# Fitting a helical minibinder to translation initiation factor IF-3

The surface covered by this binder runs across a beta sheet and its adjoining loops to a neighboring helix, mixing nonpolar side chains with polar and charged ones. It belongs to translation initiation factor IF-3 from Candidatus Berkelbacteria. The binder, 70 residues long, lays two helices against it.

Target sequence: MQSYIINERIRFPKLQLIDEGGAQCGVVDTYKAISLAKEKGLDLVVVNRNVYPPIAKFLDWGKYQYQIQKSKKKSFRAEIKEIQLKIKIEEHDFQTKAKRAEKFLQKYGKIKVGVMLRGRENIYPQKGEELLKKFCESLGATFELYPKRQGSHFTSIIKK

Starting binder: SIYAAILYRLTYLKDRIADRQMQLEIIIANAESEDDYFDAMDEYDRLERRSQRLQAEYNAVYPLYMAEQQ

Modelled complex:
């Protein structure tokens, strides 16, 4: 992903300025652009430095960073740890798997959780989805991949 | 000049790509499903390749524009 240069860290003397509404304001002195951003309560962000002059935009940098804040993209295509549950899982086994899942979430950011349906369980598949929801809630996690069925198997991915 | 017009169009197109990529960064960071995550990553990568092609055109035209300014 790109890194961005903002406000007083910008060392280019001139910029192609785009305002908060997306309107092109033309080429401006960087100091004037910084001053205009301050008047609007916004930040000046260089979004493309490979053209001359570089392109900069007014935007709320704090809001952008907040929306990015929980990014867990350390290992693209990394193997995801998987935890399997049984429909008739006993409470002690459930808590044991929950503790393991919590450690994996802290270490890897996300995990795969599955339920295999056996025999008559395939007739009433909602119990698989309900179990995955219960497990996710017990961890204080959210679904990155909502439970979906493929044959006799429910699969989900959860994150914190 | 014709070179100035070409550079202006290339700059416009690269800006539209950067704007969409910024939106996709937010979508990727907050994706709640595997499909949404990988769809956004795929679009991001396609846009990056297109941006690189536009940059190559920009780099080819920019010296001609600068020579015209002298």
């Amino acid at each position: 992903m790109q890194s961005y240069i903002i406000n007083e860290r910008i060392r280019f003397p001139k910029l192609q300025l785009i305002d908060e509404g997306g309107a092109q304001c033309g080429v401006v002195d960087t100091y004037k652009a910084i001053s205009l951003a301050k008047e609007k309560g916004l930040d000046l962000v260089v979004v493309n430095r490979n053209v001359y002059p570089p392109i900069a935009k007014f935007l709320d940098w704090g809001k952008y960073q907040y929306q990015i804040q929980k990014s867990k993209k350390k290992s693209f295509r990394a193997e995801i740890k998987e935890i399997q549950l049984k429909i008739k899982i006993e409470e002690h086994d459930f808590q044991t798997k929950a503790k393991r899942a919590e450690k994996f979430l802290q270490k890897y950011g996300k995990i795969k959780v599955g339920v295999m349906l056996r025999g008559r369980e395939n007739i009433y598949p909602q119990k698989g989805e309900e179990l995955l929801k219960k497990f996710c809630e017990s961890l204080g996690a959210t679904f990155e991949l909502y439970p979906k069925r493929q044959g006799s198997h429910f699969t989900s991915i959860i994150k914190k | 000049s014709i070179y100035a017009a070409i550079l202006y169009r290339l700059t416009y197109l690269k800006d539209r790509i950067a704007d969409r990529q910024m939106q996709l960064e937010i979508i990727i960071a907050n994706a709640e499903s595997e499909d949404d995550y990988f769809d956004a990553m795929d679009e991001y990568d396609r846009l990056e390749r297109r941006s690189q092609r536009l940059q190559a055109e920009y780099n080819a035209v920019y010296p001609l524009y600068m020579a015209e300014q002298q």

Every structure and binding outcome here is computed, and none has been tested by experiment. Each candidate makes one replacement in the parent, the best design so far.

## The middle of the first helix

Binder Met22 lies against the target's Tyr4, Leu59 and Tyr64. What does M22Y do?

Prediction: Binding weakens greatly, and the candidate cannot be placed reliably on the target. A rigid ring probably fails to fit where flexible methionine does.

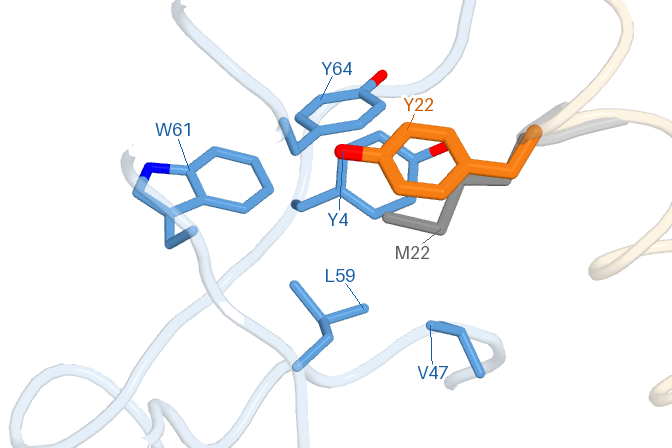
M22Y laid onto the parent's pose, with the old side chain gray, the new one orange, and target residues, including Tyr4, Leu59 and Tyr64, blue. The close-ups each come from a single predicted structure, whose polar contacts are dashed; the description keeps to bonds found in a majority of the models.

Binder Asp19 forms a salt bridge with target Lys57. How does D19L fare?

Prediction: Binding stays about the same, so Asp19 remains. Leucine rests against Lys57 and the pose shifts. Binder Asp15 loses its own bridge to Lys57 but reaches target Gln24 and Ile55, while binder Arg16 hydrogen-bonds to the backbone of target Gly22. Gains and losses may cancel.

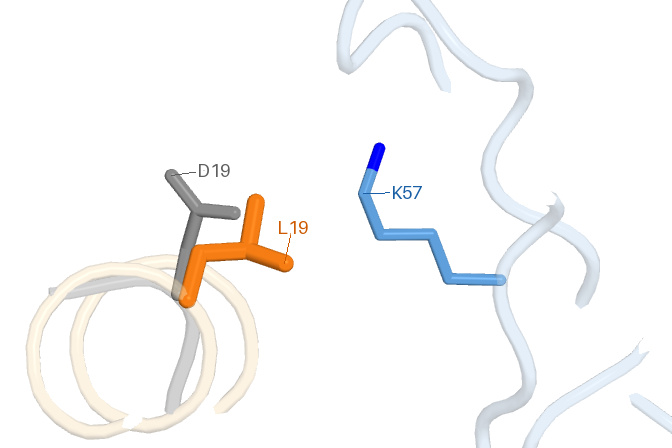
D19L beside target Lys57, with the parent laid onto the new pose.

What happens when M22F puts phenylalanine in methionine's place among target Tyr4, Leu59 and Tyr64?

Prediction: This too weakens binding sharply, leaving no trustworthy pose. Since phenylalanine lacks tyrosine's hydroxyl, the ring itself is the likely problem.

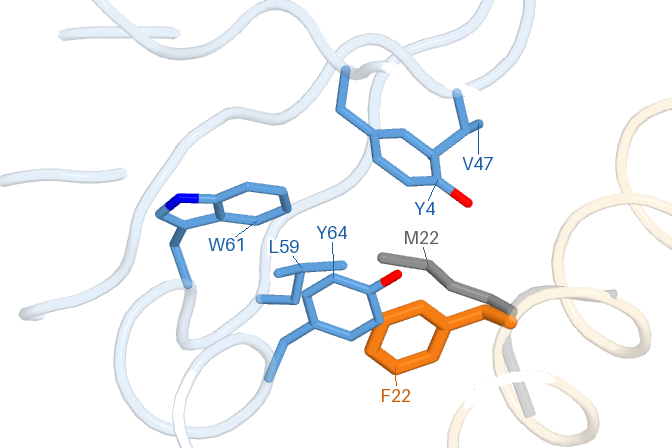
M22F laid onto the parent's pose near target Tyr4, Leu59 and Tyr64.

## The Asn50 loop and the target helix

Binder Gln55, on the second helix, touches target Asn50 and hydrogen-bonds to its backbone. What follows from Q55E?

Prediction: Binding strengthens greatly, and this candidate becomes the parent. Glu55 hydrogen-bonds to target Asn48 and touches Asn50 and Val51. Binder Lys14 also gains contact with target Asn48 and Ile55, and binder Asp35 forms a salt bridge with target Arg100. The benefit may come from better seating overall.

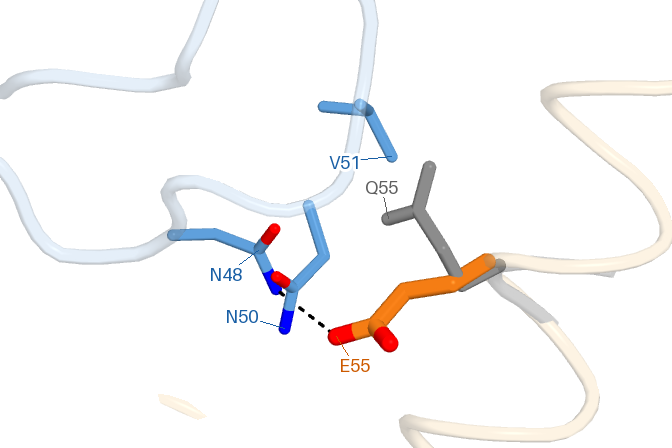
Q55E near target Asn48, Asn50 and Val51, with the parent laid onto the new pose.

Binder Ala29 only grazes Ile68 and Ser71 on the target helix. What does A29K bring?

Prediction: Much weaker binding, with no dependable pose. Alanine's light contact may mark a narrow gap that cannot hold a long, charged side chain.

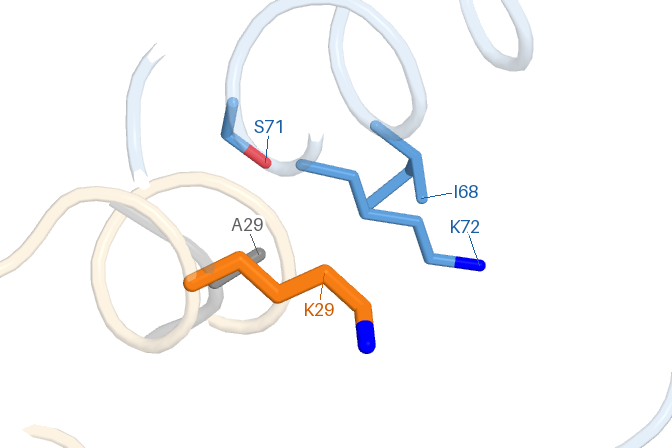
A29K laid onto the parent's pose near target Ile68, Ser71 and Lys72.

Binder Glu25 rests against target Met1 and Tyr4 and hydrogen-bonds to Tyr4 and Tyr64. How does E25D, with the same charge, compare?

Prediction: The replacement weakens binding. Aspartate keeps only the bond to Tyr64, and binder Met22 loses touch with Tyr4. Glutamate's extra methylene apparently supplies the necessary reach.

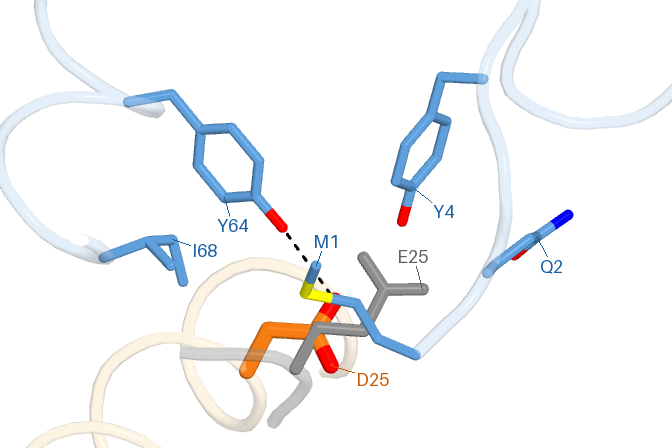
E25D with target Met1, Tyr4 and Tyr64.

## Along the binder's two helices

Binder Pro63, in the second helix, has no consistent target contact. Does P63A change anything?

Prediction: Binding is essentially unchanged, and the parent stays. Alanine generally suits helices better than proline, but it finds no lasting partner on the target either.

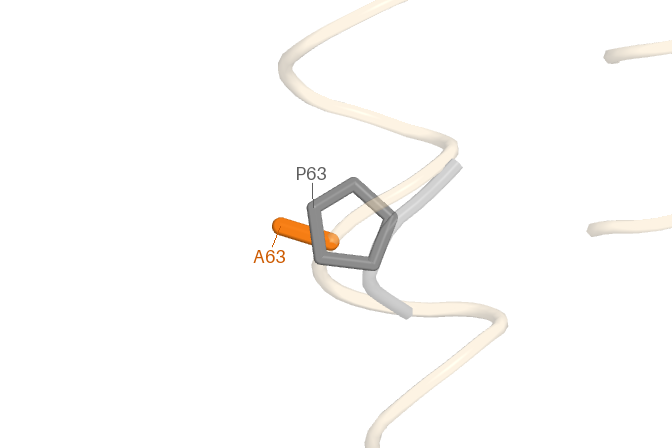
P63A, with no target residue close enough to draw.

Binder Asp15 touches target Ile18 and forms a salt bridge with Lys57. What is the effect of D15Y?

Prediction: Binding holds about level, and Asp15 is retained. Tyrosine lies against target Ile18, Gly22 and Lys57, and binder Arg16 no longer sits near the like charge of Lys57. Added packing and reduced repulsion may offset the lost bridge.

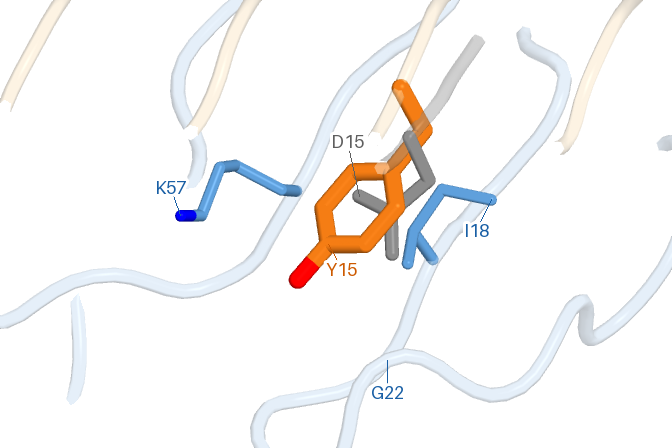
D15Y with target Ile18, Gly22 and Lys57.

Binder Ile26 nestles against Tyr64, Gln67 and Ile68 of the target helix. Where does I26S lead?

Prediction: To far weaker binding and no reliable placement. Small, polar serine presumably leaves bare the surface that isoleucine buries.

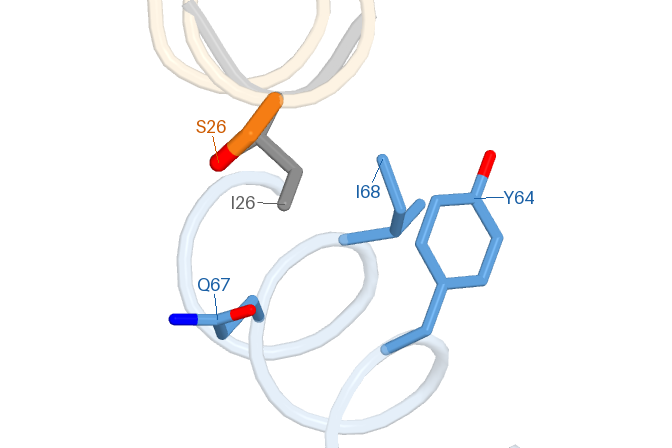
I26S laid onto the parent's pose beside target Tyr64, Gln67 and Ile68.

Binder Phe38 leans on target Arg100 and Lys103. How does the interface respond to F38R?

Prediction: Binding hardly moves, and Phe38 stays. Arginine makes no stable contact, and the bridge from binder Asp35 to target Arg100 disappears, suggesting that this patch contributes little.

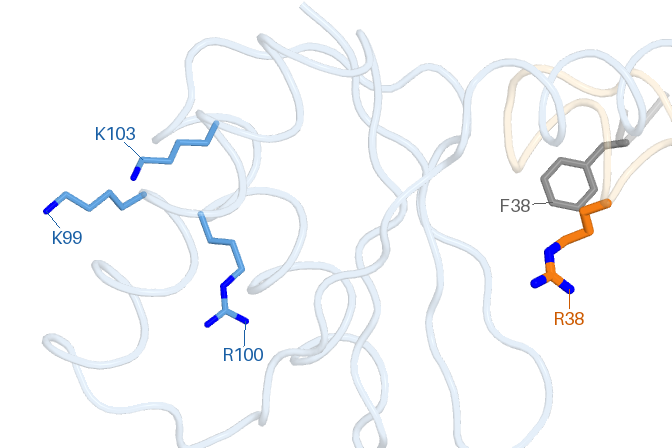
F38R near target Lys99, Arg100 and Lys103.

## The sheet and the edges of the interface

Binder Glu55 hydrogen-bonds to target Asn48 and touches Asn50 and Val51. What comes of E55S?

Prediction: Binding strengthens, giving a new parent. Serine touches only Asn50. Binder Asn30 gains a hydrogen bond to target Ser71, while binder Tyr58 loses one to the backbone of target Tyr52. These contacts do not clearly explain the gain, but negative charge appears unnecessary at position 55.

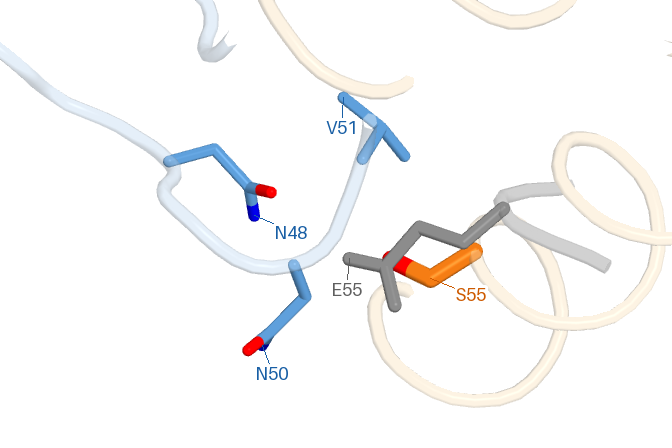
E55S with target Asn48, Asn50 and Val51.

In this parent, binder Phe38 has no persistent target contact. What does F38I do?

Prediction: Binding is much as before, and the replacement is not kept. Isoleucine merely brushes target Lys110, Glu144 and Ile157, probably too lightly to matter.

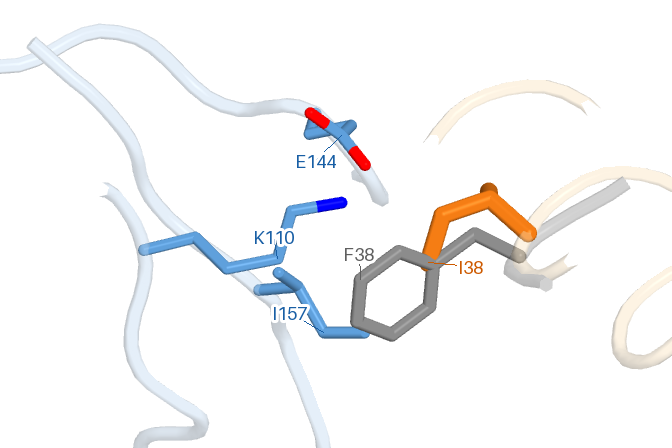
F38I near target Lys110, Glu144 and Ile157, with the parent laid onto the new pose.

Binder Lys14 stretches along target Asn48, Val51 and Ile55. How does K14L turn out?

Prediction: It strengthens binding and is carried forward. Leucine touches just Ile55, but binder Ser55 now hydrogen-bonds to target Asn48, and binder Asn59 to the backbone of target Tyr52. Binder Tyr62 trades target Tyr52 for Pro53. A compact, uncharged side chain may suit nonpolar Ile55 and let the second helix settle.

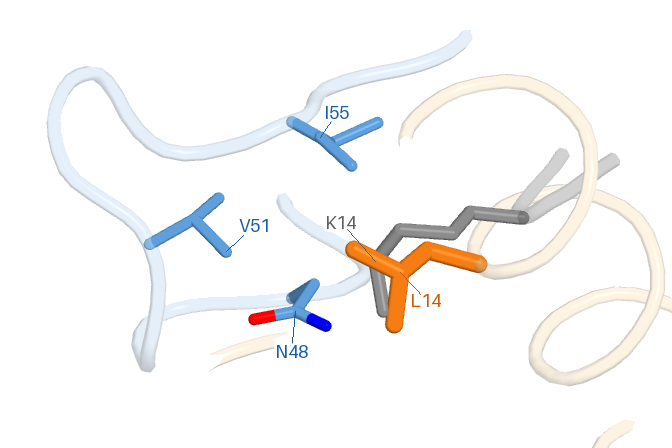
K14L with target Asn48, Val51 and Ile55.

Glu32, in the binder's loop, makes glancing contact with target Phe76. What about E32I?

Prediction: No appreciable change in binding, so Glu32 stays. Isoleucine only skims target Lys74, and likely buries little surface.

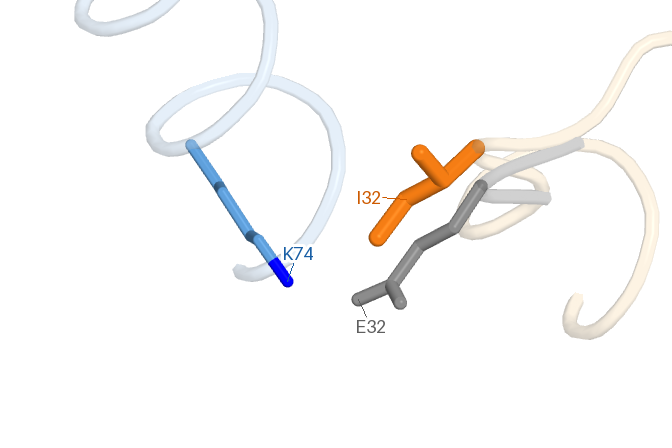
E32I beside target Lys74, with the parent laid onto the new pose.

Binder Leu14 sits against target Ile55. What difference does L14Y make?

Prediction: Binding weakens. Tyrosine touches target Val47, Asn48 and Ile55 and hydrogen-bonds to the Val47 backbone. However, binder Thr11 and Tyr58 lose contacts with target Gln16, and binder Ser55 with target Asn50. The larger ring seems to gain at its neighbors' expense.

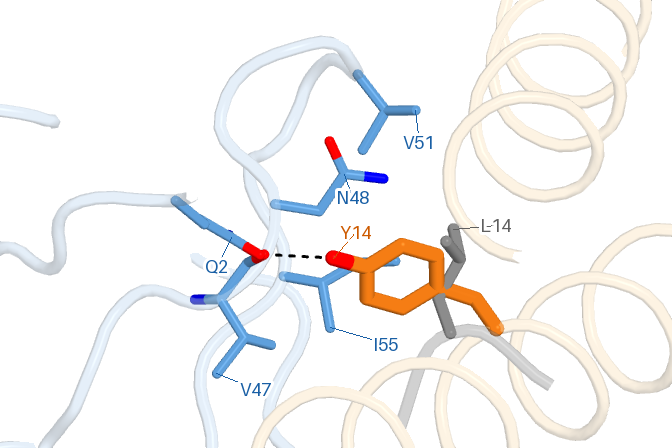
L14Y with target Val47, Asn48 and Ile55.

Binder Thr11 hydrogen-bonds to target Gln16 and touches Gln24. How does T11H perform?

Prediction: The replacement weakens binding. Histidine contacts target Ile18, Gln24 and Ile55, and hydrogen-bonds to Gln24 in place of Gln16. Farther away, binder Asn30 loses its packing against target Ser71, so the added bulk may disturb how the helix sits.

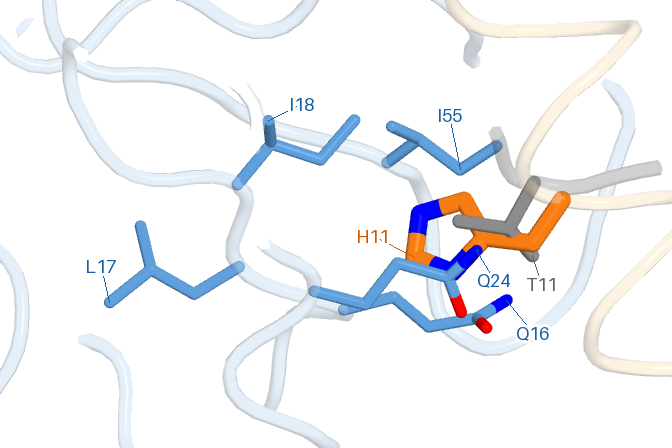
T11H with target Gln16, Ile18, Gln24 and Ile55.

## The whole interface

The best design carries K14L and Q55S, the latter reached by way of glutamate. Together they are predicted to strengthen binding greatly over the start, with a confidently modelled interface.

Final binder: SIYAAILYRLTYLLDRIADRQMQLEIIIANAESEDDYFDAMDEYDRLERRSQRLSAEYNAVYPLYMAEQQ

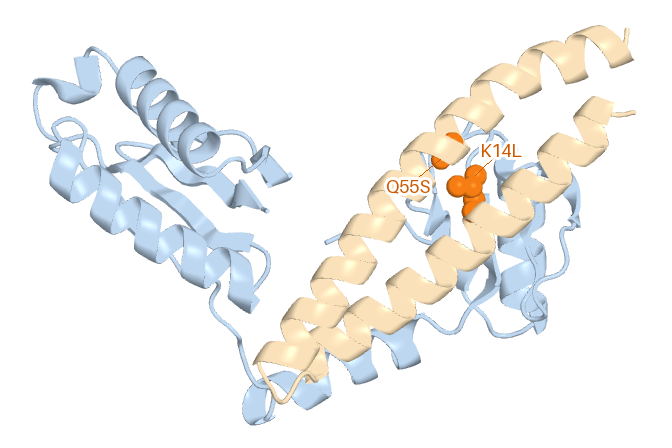
The final complex, with the target pale blue, the binder pale orange, and the side chains changed by K14L and Q55S as orange spheres.

The predictions favor a binder whose first helix fits closely against target Tyr4, Leu59, Tyr64 and Ile68. On the binder, that means flexible, nonpolar methionine at 22, glutamate's reach at 25, hydrophobic isoleucine at 26 and small alanine at 29. They disfavor aromatic rings at 22, a shorter acid at 25, serine at 26 and lysine at 29.

Over the sheet and the target's Asn50 loop, they favor modest side chains: threonine at binder position 11, leucine at 14, and small, polar serine at 55. The rings tried at 11 and 14 touch more of the target yet are predicted to weaken binding, so a replacement is best judged by its effect on the whole interface. Binder positions 15, 19, 32, 38 and 63 tolerate the replacements tried, with no predicted gain.